# Design review: a minibinder for an integration host factor-like domain

Target sequence: MEVPPLTPEQRLAALDKAAETRRRRAELLQQLKSGQLHLSEVLAQRDDPVIARTRASVLLRALPGIGEAKAARAMADIGIAPSRRVRGLGVHQTAALIALFG

Starting binder sequence: HSESSESSESEEVKFAKAFKRFLKAVELLAEESGESPEAAALYLYRIAVKRSDSERAKRFYTFLYEKLMELFKKSQ

A model of the two together, with the target as the first chain:
Amino acid sequence: MEVPPLTPEQRLAALDKAAETRRRRAELLQQLKSGQLHLSEVLAQRDDPVIARTRASVLLRALPGIGEAKAARAMADIGIAPSRRVRGLGVHQTAALIALFG
Amino acid sequence: HSESSESSESEEVKFAKAFKRFLKAVELLAEESGESPEAAALYLYRIAVKRSDSERAKRFYTFLYEKLMELFKKSQ
């Protein structure tokens, strides 16, 4: 075997990192849902890998009153592909999201 | 927009909130792209109108756009 299996310690570290990533993402989405965090503030942090890799549709659906249908409609109107991640948003697309959702 | 807390707000409050969002977006777009504030506002206005489901919503965004243009004229 060219690659050795992970040690128990390495497996625990990987699980801890994955859990931390899920926790941070869940916290961000909950803050968007509650209104504690605005979409514009999340988009300003696009250098954060957790945010950069998040789908735009996921962020929109976290906003109060915005479900899957409304998020998909907004993205189509702006010209954002359904699978687009934050890191792939252009400046025009980013500005449009802020204008529409804040 | 959703039917939650915003459904009880006056039209004036809804307009003020939208105006602030649009102004922030215009400033971002103009700064990042090098476009004039007028060009940025026109782009964002067209998206908002395209997205609107009713003539009332289209008139709302048209009025908002007109007020942004008035603001930019006064700053000259």

The target is an integration host factor-like helix-two turn-helix domain-containing protein from Actinomycetota. The site centers on a largely nonpolar helix running from Val91 to Phe101, flanked by Ser40 and a helical patch containing Arg73, Asp77 and Ile78. The 76-residue binder meets it mainly through its first two helices. All structures and binding outcomes here are computed, not measured.

## 1. E32P

Binder Glu32, in helix 1, rests against target Val91. The call for E32P is that predicted binding is down. Proline only grazes Val91 and, lacking a backbone NH, probably disturbs the helix.

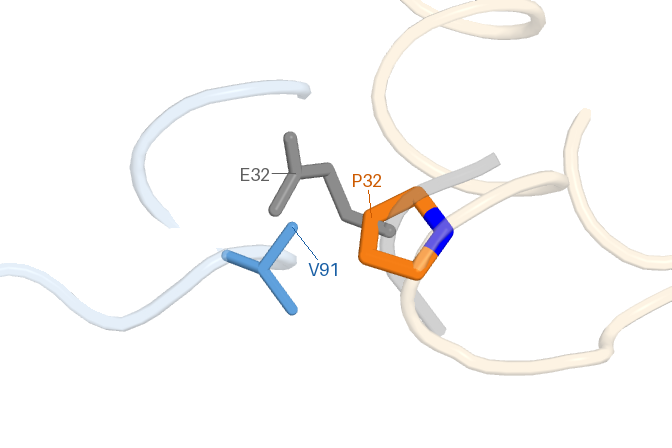
E32P beside target Val91, with the old side chain gray, the new one orange and target residues blue. The close-ups each come from a single predicted structure, whose polar contacts are dashed; the text follows the consensus of the predictions, so the two can differ.

## 2. A25V + E32R

Binder Ala25, in helix 1, sits against target Ala95, Ile98 and Ala99, while Glu32 meets target Val91. This variant is a far weaker predicted hit than the running best. No reliable complex emerges. Branched valine may crowd the target helix, but the charge reversal at 32 could also be responsible.

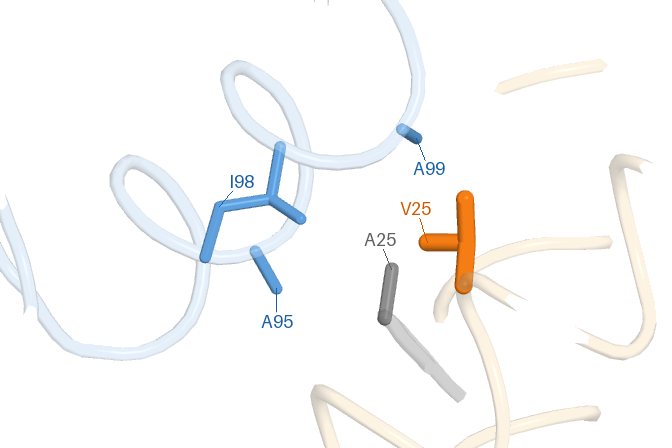
A25V with target Ala95, Ile98 and Ala99.

## 3. Y43R

Binder Tyr43, in helix 2, lies against target His92. The model suggests that Y43R leaves affinity far lower than before. The binder has no dependable placement, perhaps because a flexible, charged chain cannot replace an aromatic ring against the histidine.

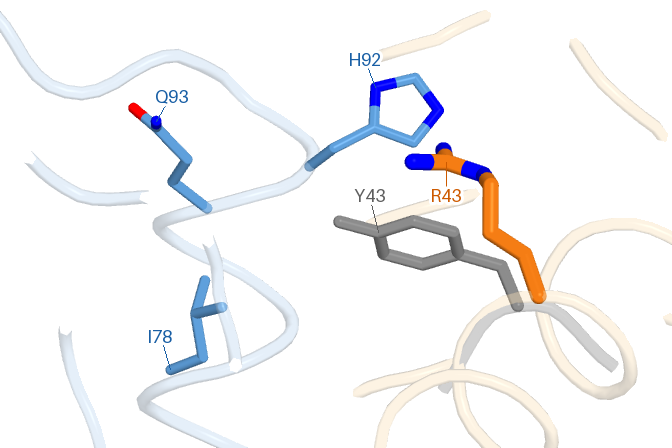
Y43R laid onto the earlier design's pose, with target Ile78, His92 and Gln93.

## 4. R21V

Binder Arg21, in helix 1, lies along target Ala99 through Gly102 and hydrogen-bonds to the Ala99 backbone. With R21V, predicted binding is down. Valine retains only Ala99 and Gly102, while binder Lys24 loses target Ile98 and binder Arg51 loses target Asp77. A branched, nonpolar group may suit the exposed backbone at this helix end poorly.

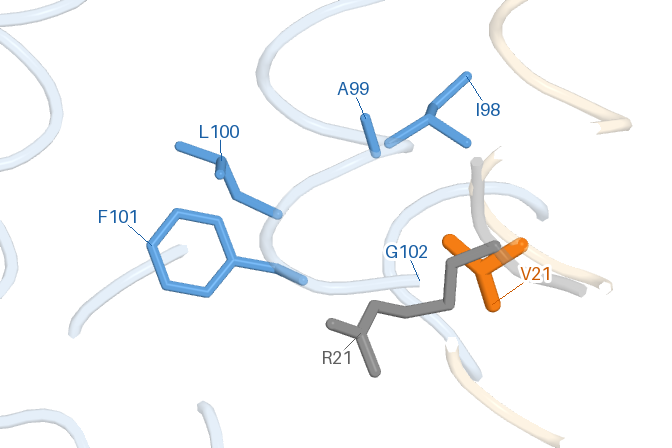
R21V with target residues Ile98 through Gly102.

## 5. A25F

Binder Ala25 points its methyl group toward target Ala95, Ile98 and Ala99. The binder with A25F is a much weaker predicted hit than the running best. The model cannot place it with confidence, which suggests that the helices approach too closely to admit a ring.

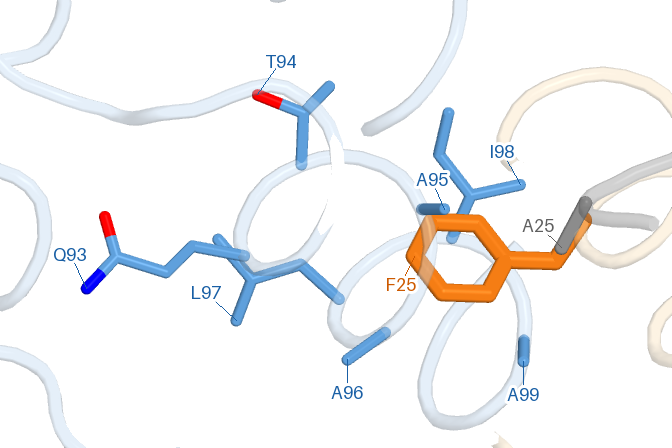
A25F laid onto the earlier design's pose, with target residues Gln93 through Ala99.

## 6. V26T

Binder Val26, in helix 1, makes no lasting contact with the target. The model suggests that V26T leaves affinity higher than before, and it becomes the running best. Threonine, similar in shape but polar, also stays clear of the target, and binder Lys24 loses target Ile98. The contacts do not explain the gain.

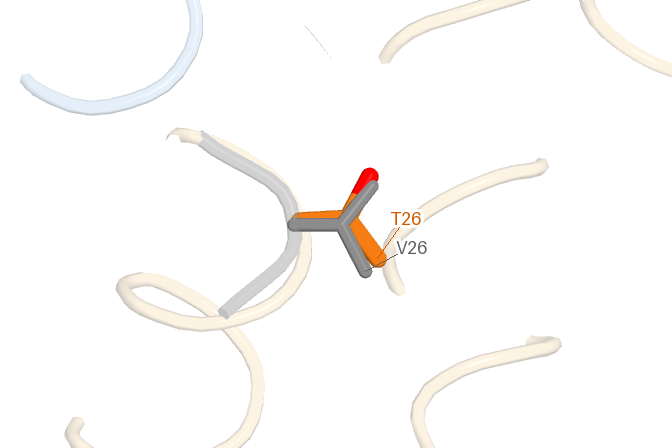
V26T, with no target residue near enough to draw.

## 7. A25G + L28Y

Binder Ala25 meets target Ala95, Ile98 and Ala99, and Leu28, a turn along helix 1, just brushes target Thr94 and Ile98. The call for this pair is that predicted binding is up, so both edits join V26T in the running best.

Tyr28 spreads across target Val91, Thr94, Ala95 and Ile98, while Gly25 only skims alanine's former partners. Binder Arg21 gains a hydrogen bond to the target's Leu100 backbone, and binder Lys24 regains target Ile98. The ring plausibly covers more nonpolar surface while glycine lets the helices settle together, but neither edit is tested alone.

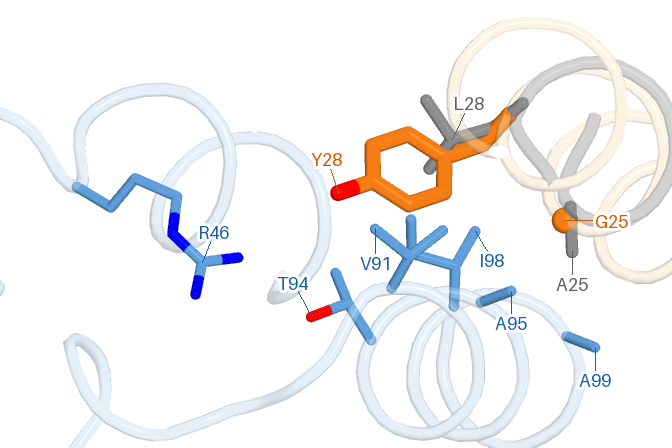
A25G + L28Y with target Arg46, Val91, Thr94, Ala95, Ile98 and Ala99.

## 8. K14A

Binder Lys14, in helix 1, has no persistent target partner. The binder with K14A is a predicted hit comparable to the running best, and the edit is not kept. Alanine has no partner either, so this charge appears dispensable.

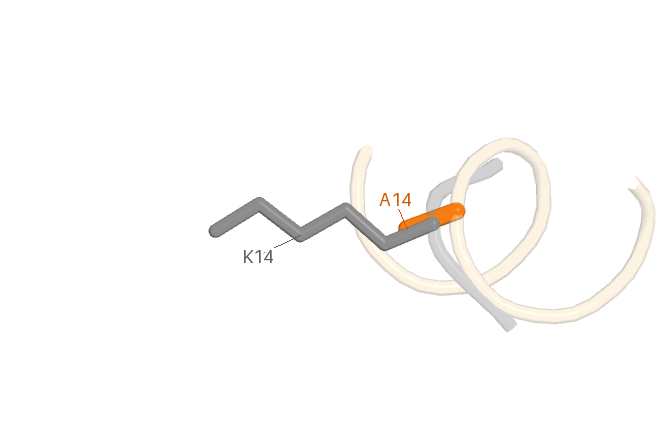
K14A, with no target residue within drawing range.

## 9. R51K

Binder Arg51, in helix 2, forms a salt bridge with target Asp77 and a backbone hydrogen bond with Arg73, and touches Ala74, Asp77 and Leu100. The model suggests that R51K leaves affinity lower than before. Lysine still touches Asp77 and Leu100 but makes neither polar link, and binder Arg21 stops packing against target Leu100. Positive charge alone seems insufficient, and hydrogen-bond geometry may matter more.

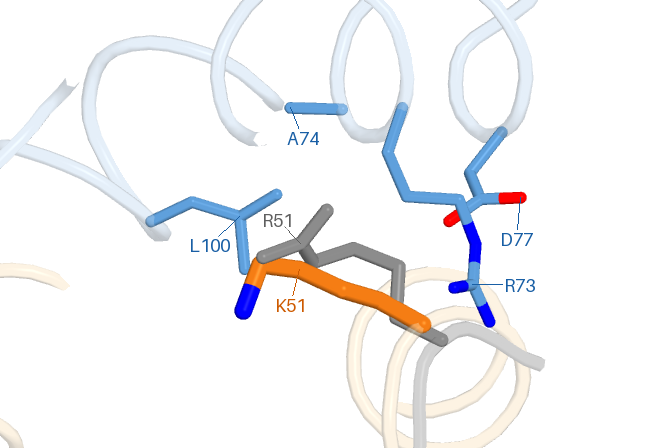
R51K with target Arg73, Ala74, Asp77 and Leu100.

## 10. R21N

Binder Arg21 now hydrogen-bonds to the backbone of target Ala99 and Leu100 and extends to Phe101 and Gly102. For R21N, predicted binding is flat, and the running best stands. Asparagine touches only Ala99 and Gly102, and binder Arg51 loses its bond to target Arg73. Valine kept the same partners yet fared worse in the earlier design, so polarity may matter here more than reach.

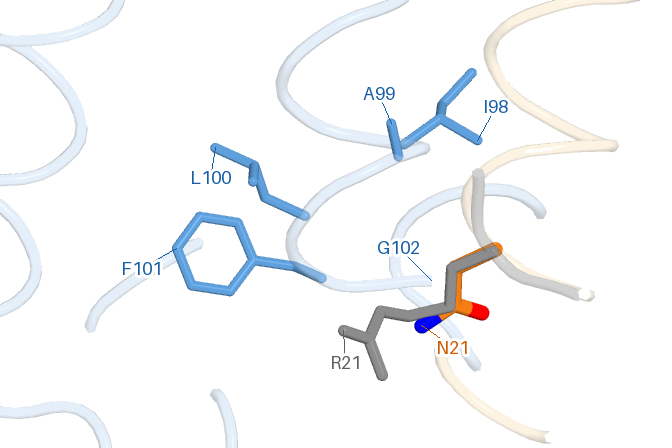
R21N with target residues Ile98 through Gly102.

## 11. R51S

Binder Arg51 spans target Arg73, Ala74 and Leu100 while pairing with Asp77. The binder with R51S is a predicted hit on a par with the running best, which stays. Serine touches and hydrogen-bonds to Asp77, and binder Lys50 now leans on that aspartate too. A short hydrogen bond, which lysine at 51 did not make, may compensate for the salt bridge.

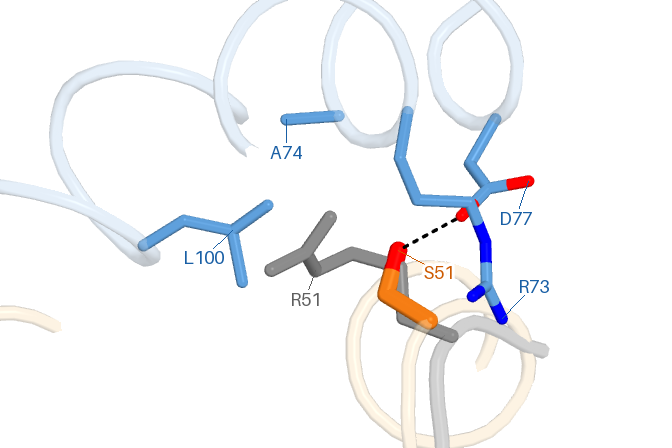
R51S with target Arg73, Ala74, Asp77 and Leu100.

## 12. F22M + E35M

Binder Phe22, in helix 1, contacts target Ala99, and Glu35, in the following loop, hydrogen-bonds to target His92. The model suggests that this pair leaves affinity lower than before. Each methionine keeps its partner, but the His92 hydrogen bond disappears. Binder Arg21 also loses its bond to target Ala99 and its packing against Leu100. Either edit could account for the drop.

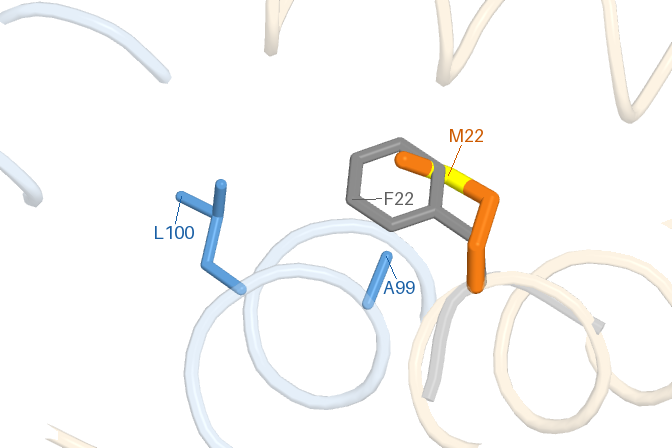
F22M with target Ala99 and Leu100.

## 13. Y43F + S52A

Binder Tyr43 lies against target His92, while Ser52, in the loop after helix 2, has no regular target contact. The call is that predicted binding is flat, and neither edit is kept. Phe43 still meets His92 and Ala52 stays clear, suggesting that the ring at 43 matters more than its hydroxyl. Binder Lys50 loses its hydrogen bond to the target's Asp77 backbone, and binder Asp53 its salt bridge to target Arg73, at no evident net cost.

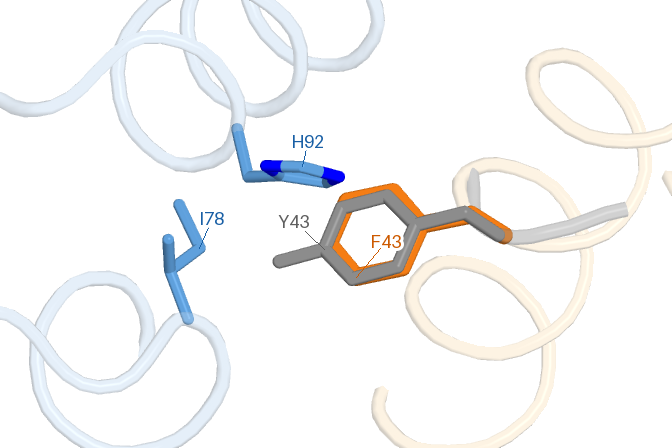
Y43F with target Ile78 and His92.

## 14. S5Q

Binder Ser5, in the N-terminal loop, does not consistently touch the target. The binder with S5Q is a predicted hit much like the running best, which is retained. Glutamine finds no partner either, as expected for a polar swap outside the interface.

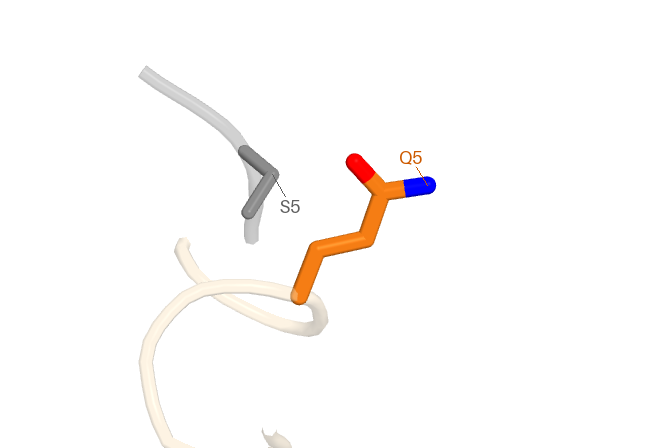
S5Q, with the old binder laid onto the new pose and no target residue near enough to draw.

## 15. R21N + S33T

Binder Arg21 bonds to the backbone of target Ala99 and Leu100, and Ser33, in helix 1, grazes target Val91. The model suggests that this pair leaves affinity about where it was, so the running best holds. Asn21 again touches Ala99 and Gly102. Thr33 brushes Val91 and His92, while binder Glu35 loses its hydrogen bond to that histidine, so the bond appears not to be essential.

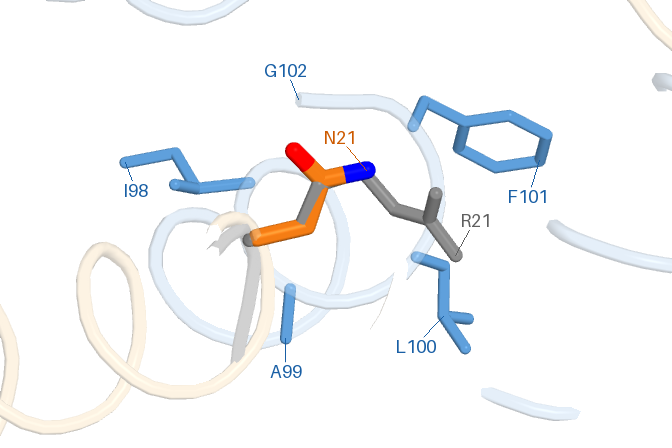
R21N with target residues Ile98 through Gly102.

## 16. G25Y

Binder Gly25 lies just within reach of target Ala95, Ile98 and Ala99. With G25Y, predicted binding is sharply down. No trustworthy binding geometry remains. As with phenylalanine here, the likely cause is a ring colliding with the target helix.

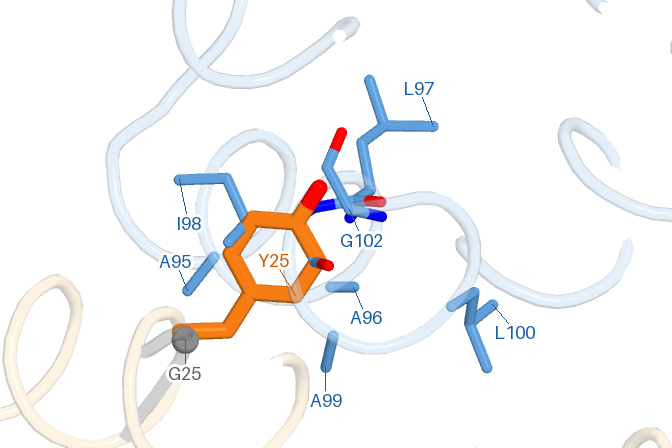
G25Y laid onto the earlier design's pose, with target Ala95 through Leu100 and Gly102.

## 17. R21N + R51S

Binder Arg21 bonds to the end of the target's central helix, and Arg51 pairs with target Asp77. The binder with both edits is a predicted hit comparable to the running best, which stays. Asn21 touches Ala99 and Gly102, and Ser51 hydrogen-bonds to Asp77. Small polar residues apparently substitute for both arginines at once.

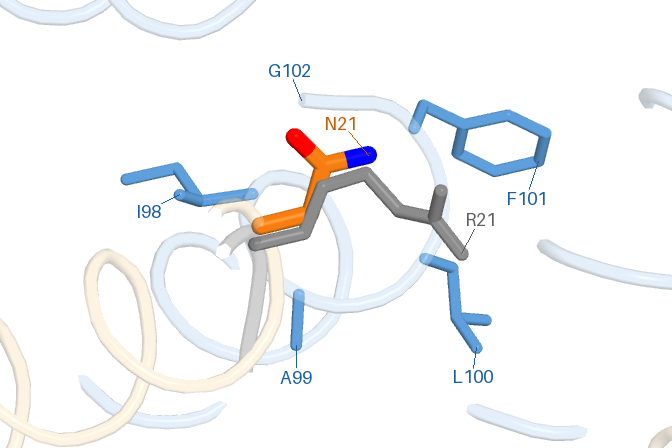
R21N with target residues Ile98 through Gly102.

## The resulting design

The best design overall is variant 7, carrying A25G + V26T + L28Y. It is predicted to bind better than the start, with a confidently modelled interface.

Final binder sequence: HSESSESSESEEVKFAKAFKRFLKGTEYLAEESGESPEAAALYLYRIAVKRSDSERAKRFYTFLYEKLMELFKKSQ

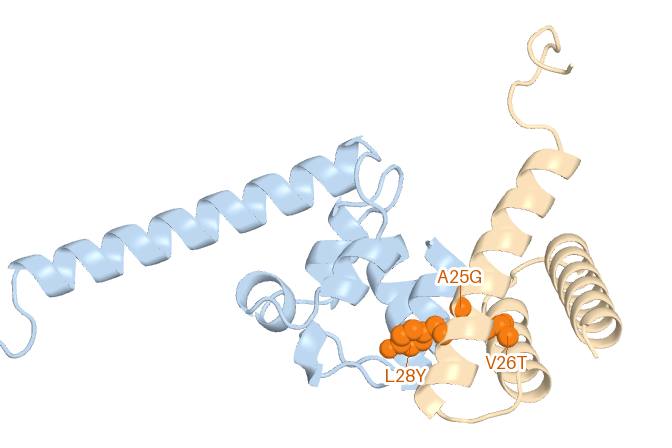
The final complex, with the target pale blue, the binder pale orange and side chains that differ from the start as orange spheres.

## What this target wants

The predictions favor a close, nonpolar fit along the target's central helix. Binder position 25 needs glycine or alanine opposite target Ala95, Ile98 and Ala99, and every variant with a larger residue there falls steeply. Bulk fits at 28, where tyrosine, paired with Gly25, covers target Val91, Thr94, Ala95 and Ile98. Position 43 favors an aromatic ring against target His92. Binder Phe22, Leu29 and Leu44 complete this surface, though none is tested alone.

At the edges, the predictions favor arginine or asparagine at binder position 21, and arginine or serine at 51, bonded to target Asp77. Threonine at 26 helps without a contact to explain it, while positions 5 and 14 tolerate the edits tried. The model disfavors bulk at 25, arginine at 43, valine at 21, proline at 32, lysine at 51 and the methionine pair at 22 and 35.